The starting design was a 79-residue minibinder, modelled with two helices lying against strands and adjoining loops of its target, a glutathione peroxidase from Pseudomonadota.

Target sequence: MNDTATLPPLPDRLSIDPSSPFHNRDVFQREIGIRFNDKDRYDVEEYCLSEGWIKVAAGKTLDRRGKPMLIKLKGKVEAFYK

Starting binder sequence: SPSLEEIRRELRFFRDLIAELEQLKADYVAEAARNPGDPGKIARILAELRRSLAALERLFAQYERAEREEIERRRRNGQ

On the binder's first helix, Glu10, Phe13 and Phe14 met the target loop spanning Ala58 to Lys60, while Glu20 paired with target Arg41 and Leu21 rested on target Leu73. On the second, Glu48, Leu56 and Leu59 engaged target Lys72, Ile71 and Thr61, respectively. All structures and outcomes here were predicted computationally, and none was measured. Each mutant was made from the working design, the best binder up to that point.

L21Y came out behind the starting design in the prediction. Binder Leu21 had made a nonpolar contact with target Leu73, and the tyrosine mutant could not be placed reliably. A bulkier ring with a polar tip may have fitted poorly against this strand.

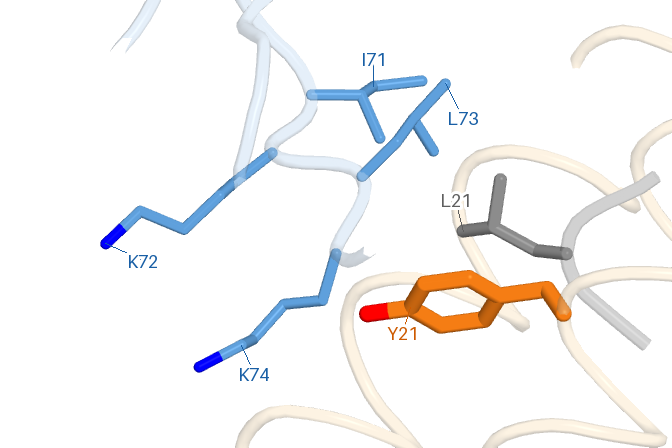
L21Y is shown near target Ile71, Lys72, Leu73 and Lys74, with the old side chain gray, the new one orange and target residues blue. Dashes in these pictures mark polar contacts in a single prediction; the text follows the consensus of the predictions, so the two can differ.

Combining L21I with L59N reduced predicted binding. The two leucines had touched target Leu73 and Thr61, and without them the binding mode was uncertain. Either isoleucine's branching near the backbone or asparagine's polarity could have been responsible.

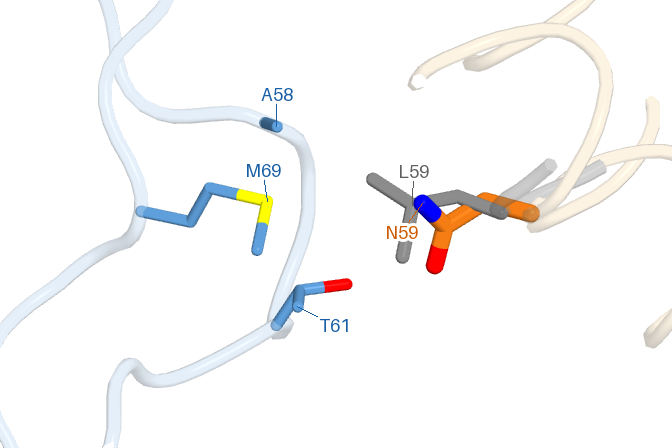
L59N is shown with target Ala58, Thr61 and Met69.

With E10H and F14L together, computed binding stayed about the same, and neither swap was kept. Binder His10 lay against target Lys60 in place of glutamate's hydrogen bond to that residue's backbone. Binder Leu14 only grazed target Ala58, where phenylalanine had rested, suggesting that neither original contact was indispensable here.

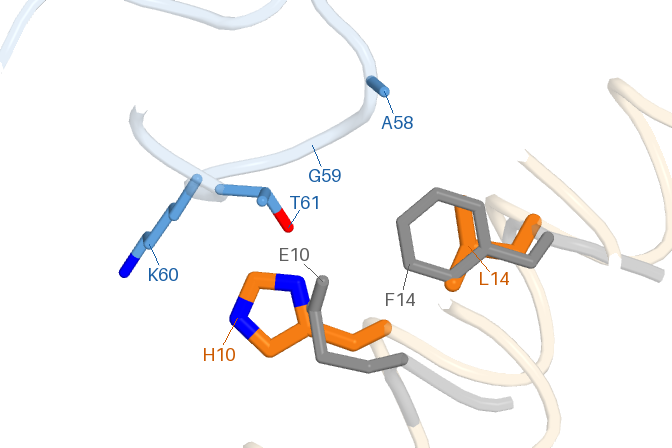
E10H and F14L are shown beside target Ala58, Gly59, Lys60 and Thr61.

S52Y, on the second helix, was computed to be unfavorable. Serine had brushed target Ile71 and Lys72, whereas tyrosine gave no well-defined complex. There was probably too little room between helix and strand for a ring.

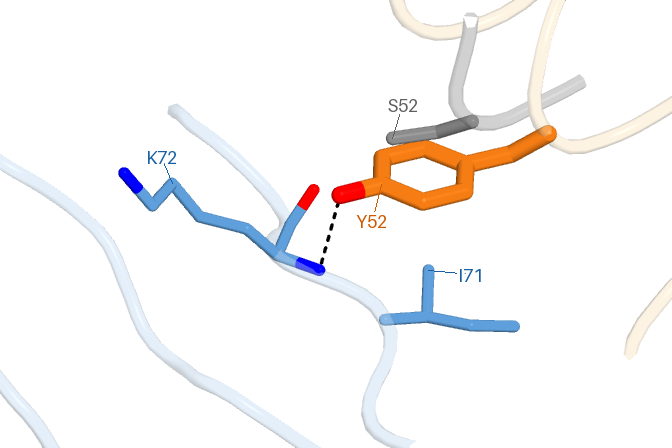
S52Y is shown with target Ile71 and Lys72.

The E20R mutant was a poorer predicted binder, with no dependable placement. Reversing the charge removed the salt bridge to target Arg41 and presumably set like charges against each other.

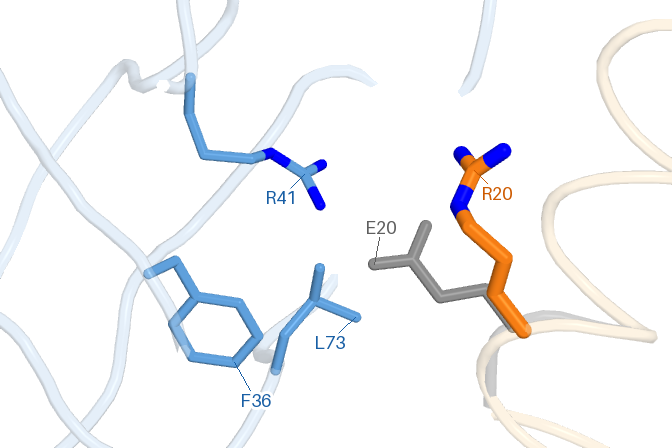
E20R is overlaid on the earlier design's pose, near target Phe36, Arg41 and Leu73.

After E10W, computed binding went down. Tryptophan cannot accept a hydrogen bond as glutamate can at the backbone of target Lys60. Its own contacts were unresolved, but the earlier tolerance of histidine suggested that bulk contributed.

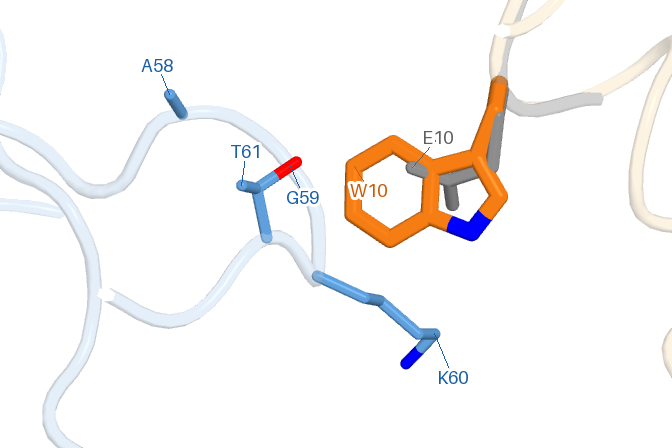
E10W is overlaid on the earlier design's pose, along the target loop from Ala58 to Thr61.

The double swap E48Q and L56N came out behind in the prediction and left the docking in doubt. Glutamine lacked the charge that had paired with target Lys72, and asparagine put a polar amide where leucine had covered target Ile71. The two costs could not be separated.

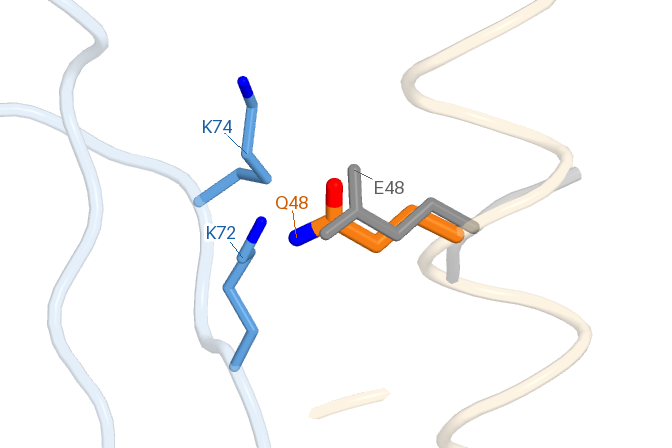
E48Q is superimposed on the earlier design's pose, with target Lys72 and Lys74.

E20W reduced predicted binding. No convincing arrangement emerged for this mutant, and a large neutral ring was apparently no substitute for the carboxylate facing target Arg41.

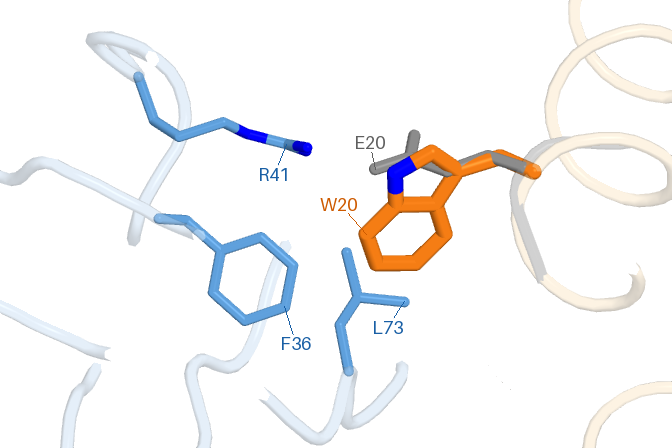
E20W is superimposed on the earlier design's pose, with target Phe36, Arg41 and Leu73.

F14N left predicted binding essentially unchanged and was not retained. Asparagine gave up phenylalanine's contact with target Ala58 and found no lasting partner. Elsewhere, binder Tyr63 gained a hydrogen bond to target Thr61, which may have offset the loss.

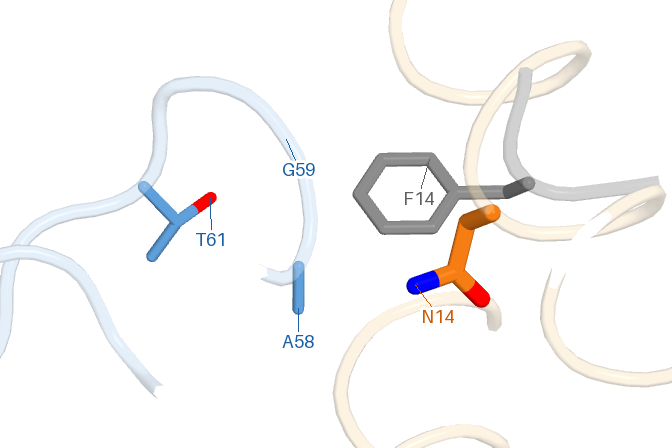
F14N is shown with target Ala58, Gly59 and Thr61.

F13L came out far ahead in the prediction and became the working design. Phenylalanine on the first helix had pressed against target Ala58 and Gly59, while leucine touched them only lightly. Lighter contact did not itself explain the gain, although a smaller side chain well suited to helices may have let the binder settle more comfortably beside the loop.

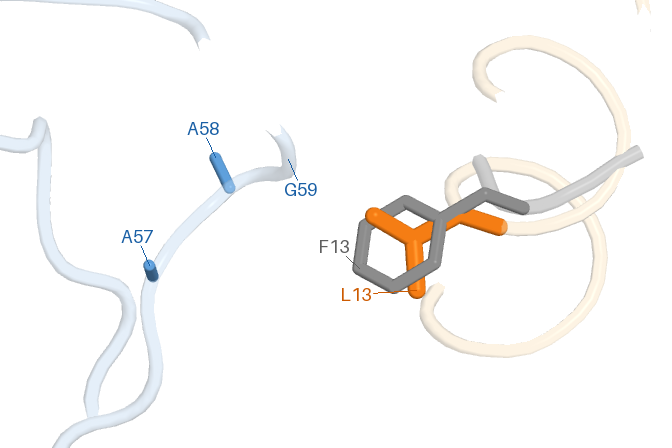
F13L is shown with target Ala57, Ala58 and Gly59.

On this background, S52L sent computed binding sharply down. Serine's glancing contact with target Ile71 and Lys72 gave way to an ill-defined interface. Since leucine and tyrosine were both disfavored, size seemed a likelier obstacle than aromatic character.

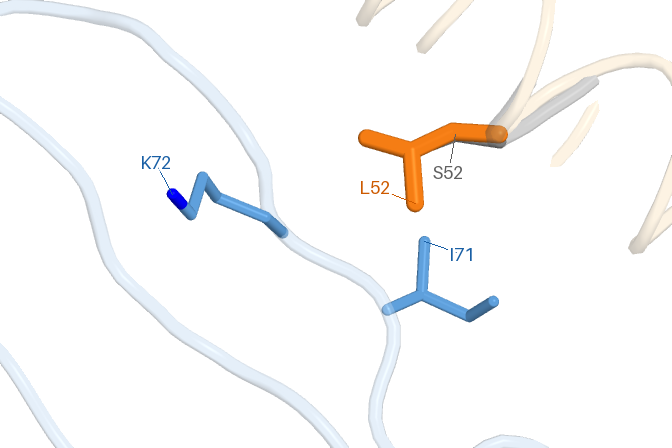
S52L is laid onto the earlier design's pose, beside target Ile71 and Lys72.

F14D was computed to be strongly unfavorable, and the binder's position became uncertain. Losing the ring's contact with target Ala58 seemed an incomplete explanation, because leucine and asparagine had been tolerated. The negative charge may have been costly beside this loop, or the ring may have mattered more once binder Leu13 was present.

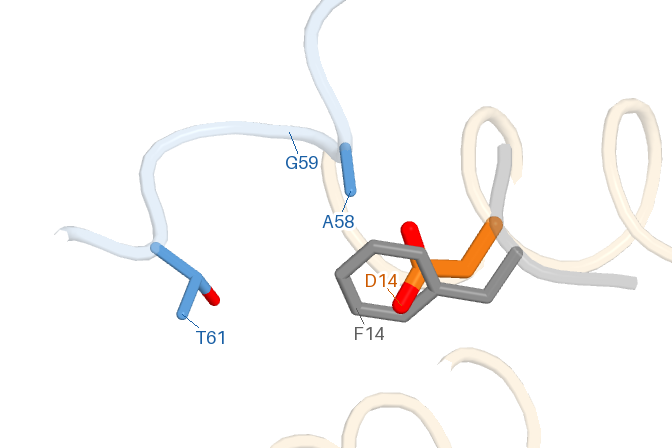
F14D is shown near target Ala58, Gly59 and Thr61.

L56Y gave a much poorer predicted binder. Leucine on the second helix had sat against target Ile71, and no trustworthy contacts could be assigned to tyrosine. This nonpolar patch probably suited a compact aliphatic group better than a long, rigid ring.

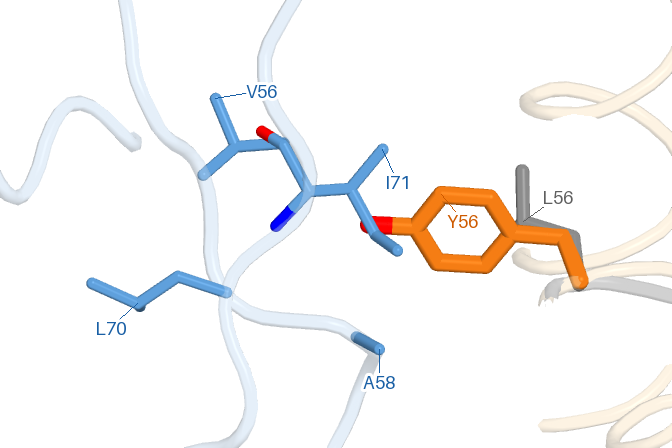
L56Y is laid onto the earlier design's pose, with target Val56, Ala58, Leu70 and Ile71.

With L49M, predicted binding was greatly improved, and the swap joined F13L in the working design. Binder Leu49, on the second helix, had made no consistent contact, whereas methionine lay against target Lys74. Its longer, flexible chain plausibly reached the hydrocarbon stem of the lysine. The gain came even though binder Leu21 lost its contact with target Leu73.

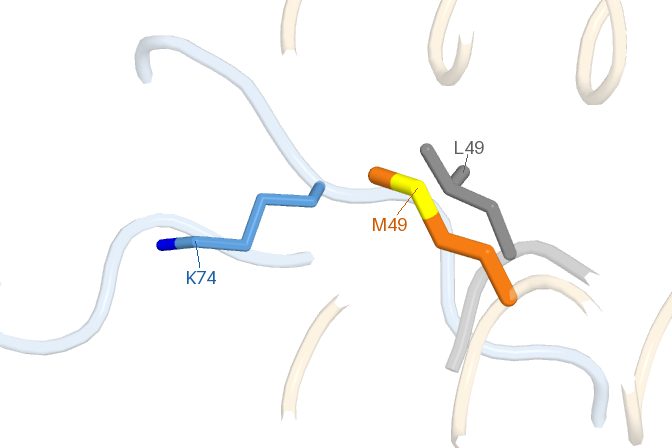
L49M is shown with target Lys74.

Together, E10Y and F14H fell far behind the working design in the prediction. Binder Glu10 had both leaned on target Lys60 and hydrogen-bonded to its backbone, and binder Phe14 had covered target Ala58. With both loop contacts altered, the complex was not reliably modelled, and neither swap could be singled out.

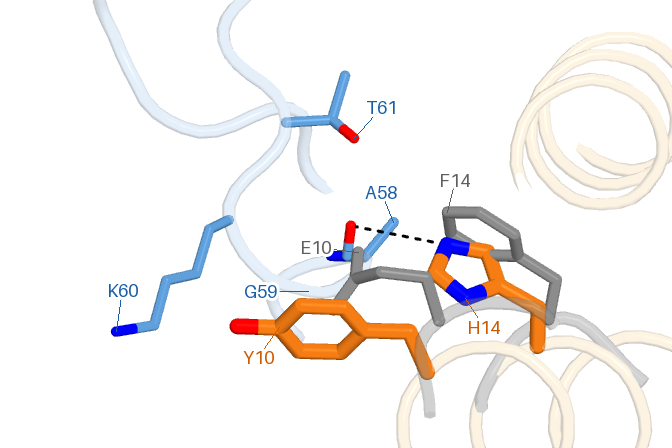
E10Y and F14H are shown beside target Ala58, Gly59, Lys60 and Thr61.

E20R, now made alongside binder Leu13 and Met49, greatly reduced predicted binding. The working design still held the salt bridge to target Arg41, and the mutant again lacked a settled orientation, consistent with repulsion between the arginines.

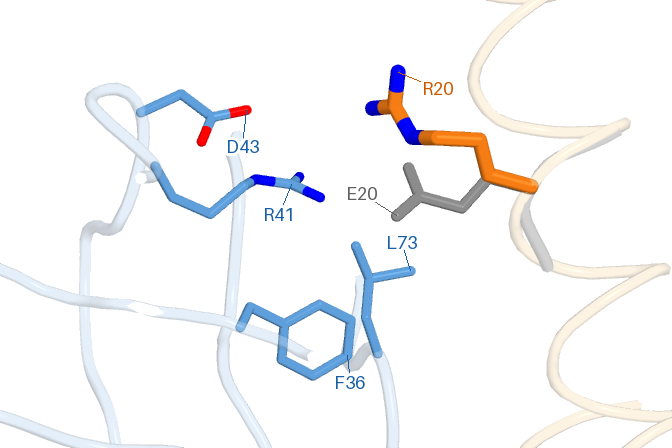
E20R is overlaid on the earlier design's pose, with target Phe36, Arg41, Asp43 and Leu73.

When I45D and Y63W were introduced on the second helix, computed binding went up, and both were carried forward. Aspartate preserved isoleucine's contact with target Lys74 and added a salt bridge to it. Tyrosine had skimmed target Thr61, while tryptophan had no persistent partner. Binder Phe14, Leu17 and Glu48 also gained close contacts with target Gly59, Leu73 and Lys72, respectively. The new charge pair was a plausible contributor, but neither swap was tested alone.

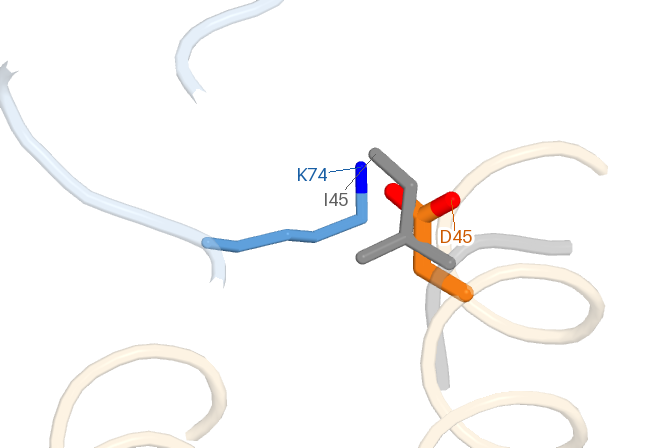
I45D is shown with target Lys74.

E20I was computed to be unfavorable. Isoleucine traded the salt bridge to target Arg41 for a nonpolar contact with target Leu73, which binder Leu17 no longer engaged. As with arginine and tryptophan, losing the acidic group appeared to cost more than the replacement offered.

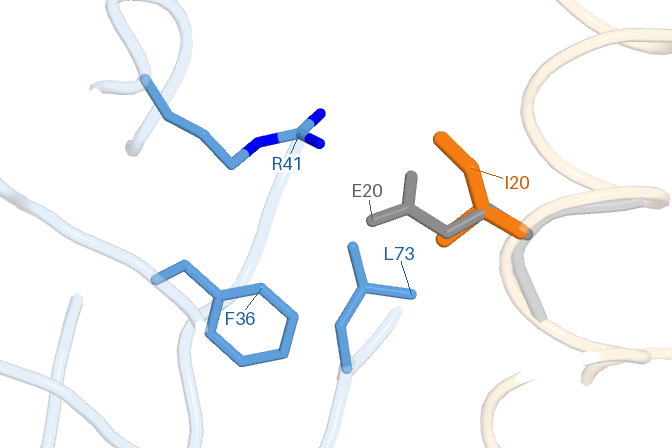
E20I is shown with target Phe36, Arg41 and Leu73.

The best design overall carried F13L, I45D, L49M and Y63W. It was a far better predicted binder than the start, with a confidently modelled interface.

Final binder sequence: SPSLEEIRRELRLFRDLIAELEQLKADYVAEAARNPGDPGKIARDLAEMRRSLAALERLFAQWERAEREEIERRRRNGQ

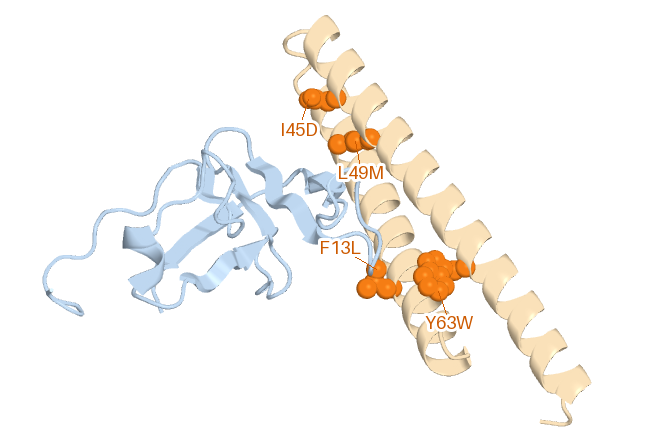
The final complex is shown with the target pale blue, the binder pale orange and side chains that differ from the start as orange spheres.

The predictions favored a binder that covered the target's nonpolar strand surface and met the surrounding positive charges with acids. Binder Leu17, Leu24 and Leu56 covered the patch formed by target Phe36, Val56, Ile71 and Leu73, and binder Leu59 extended it to target Thr61 and Met69. Binder Glu20, Glu48 and Asp45 paired with target Arg41, Lys72 and Lys74, respectively, the first pairing being the best supported. The largest computed gains came from leucine rather than phenylalanine at binder position 13, beside target Gly59, and methionine at position 49, against target Lys74. Binder Glu10 and Phe14 held the target loop, though both tolerated some change in the starting design. On the binder, the predictions argued against removing the acid at position 20, replacing the small Ser52 with a bulky residue, placing aspartate at 14, or putting large aromatic side chains at 10, 21 or 56.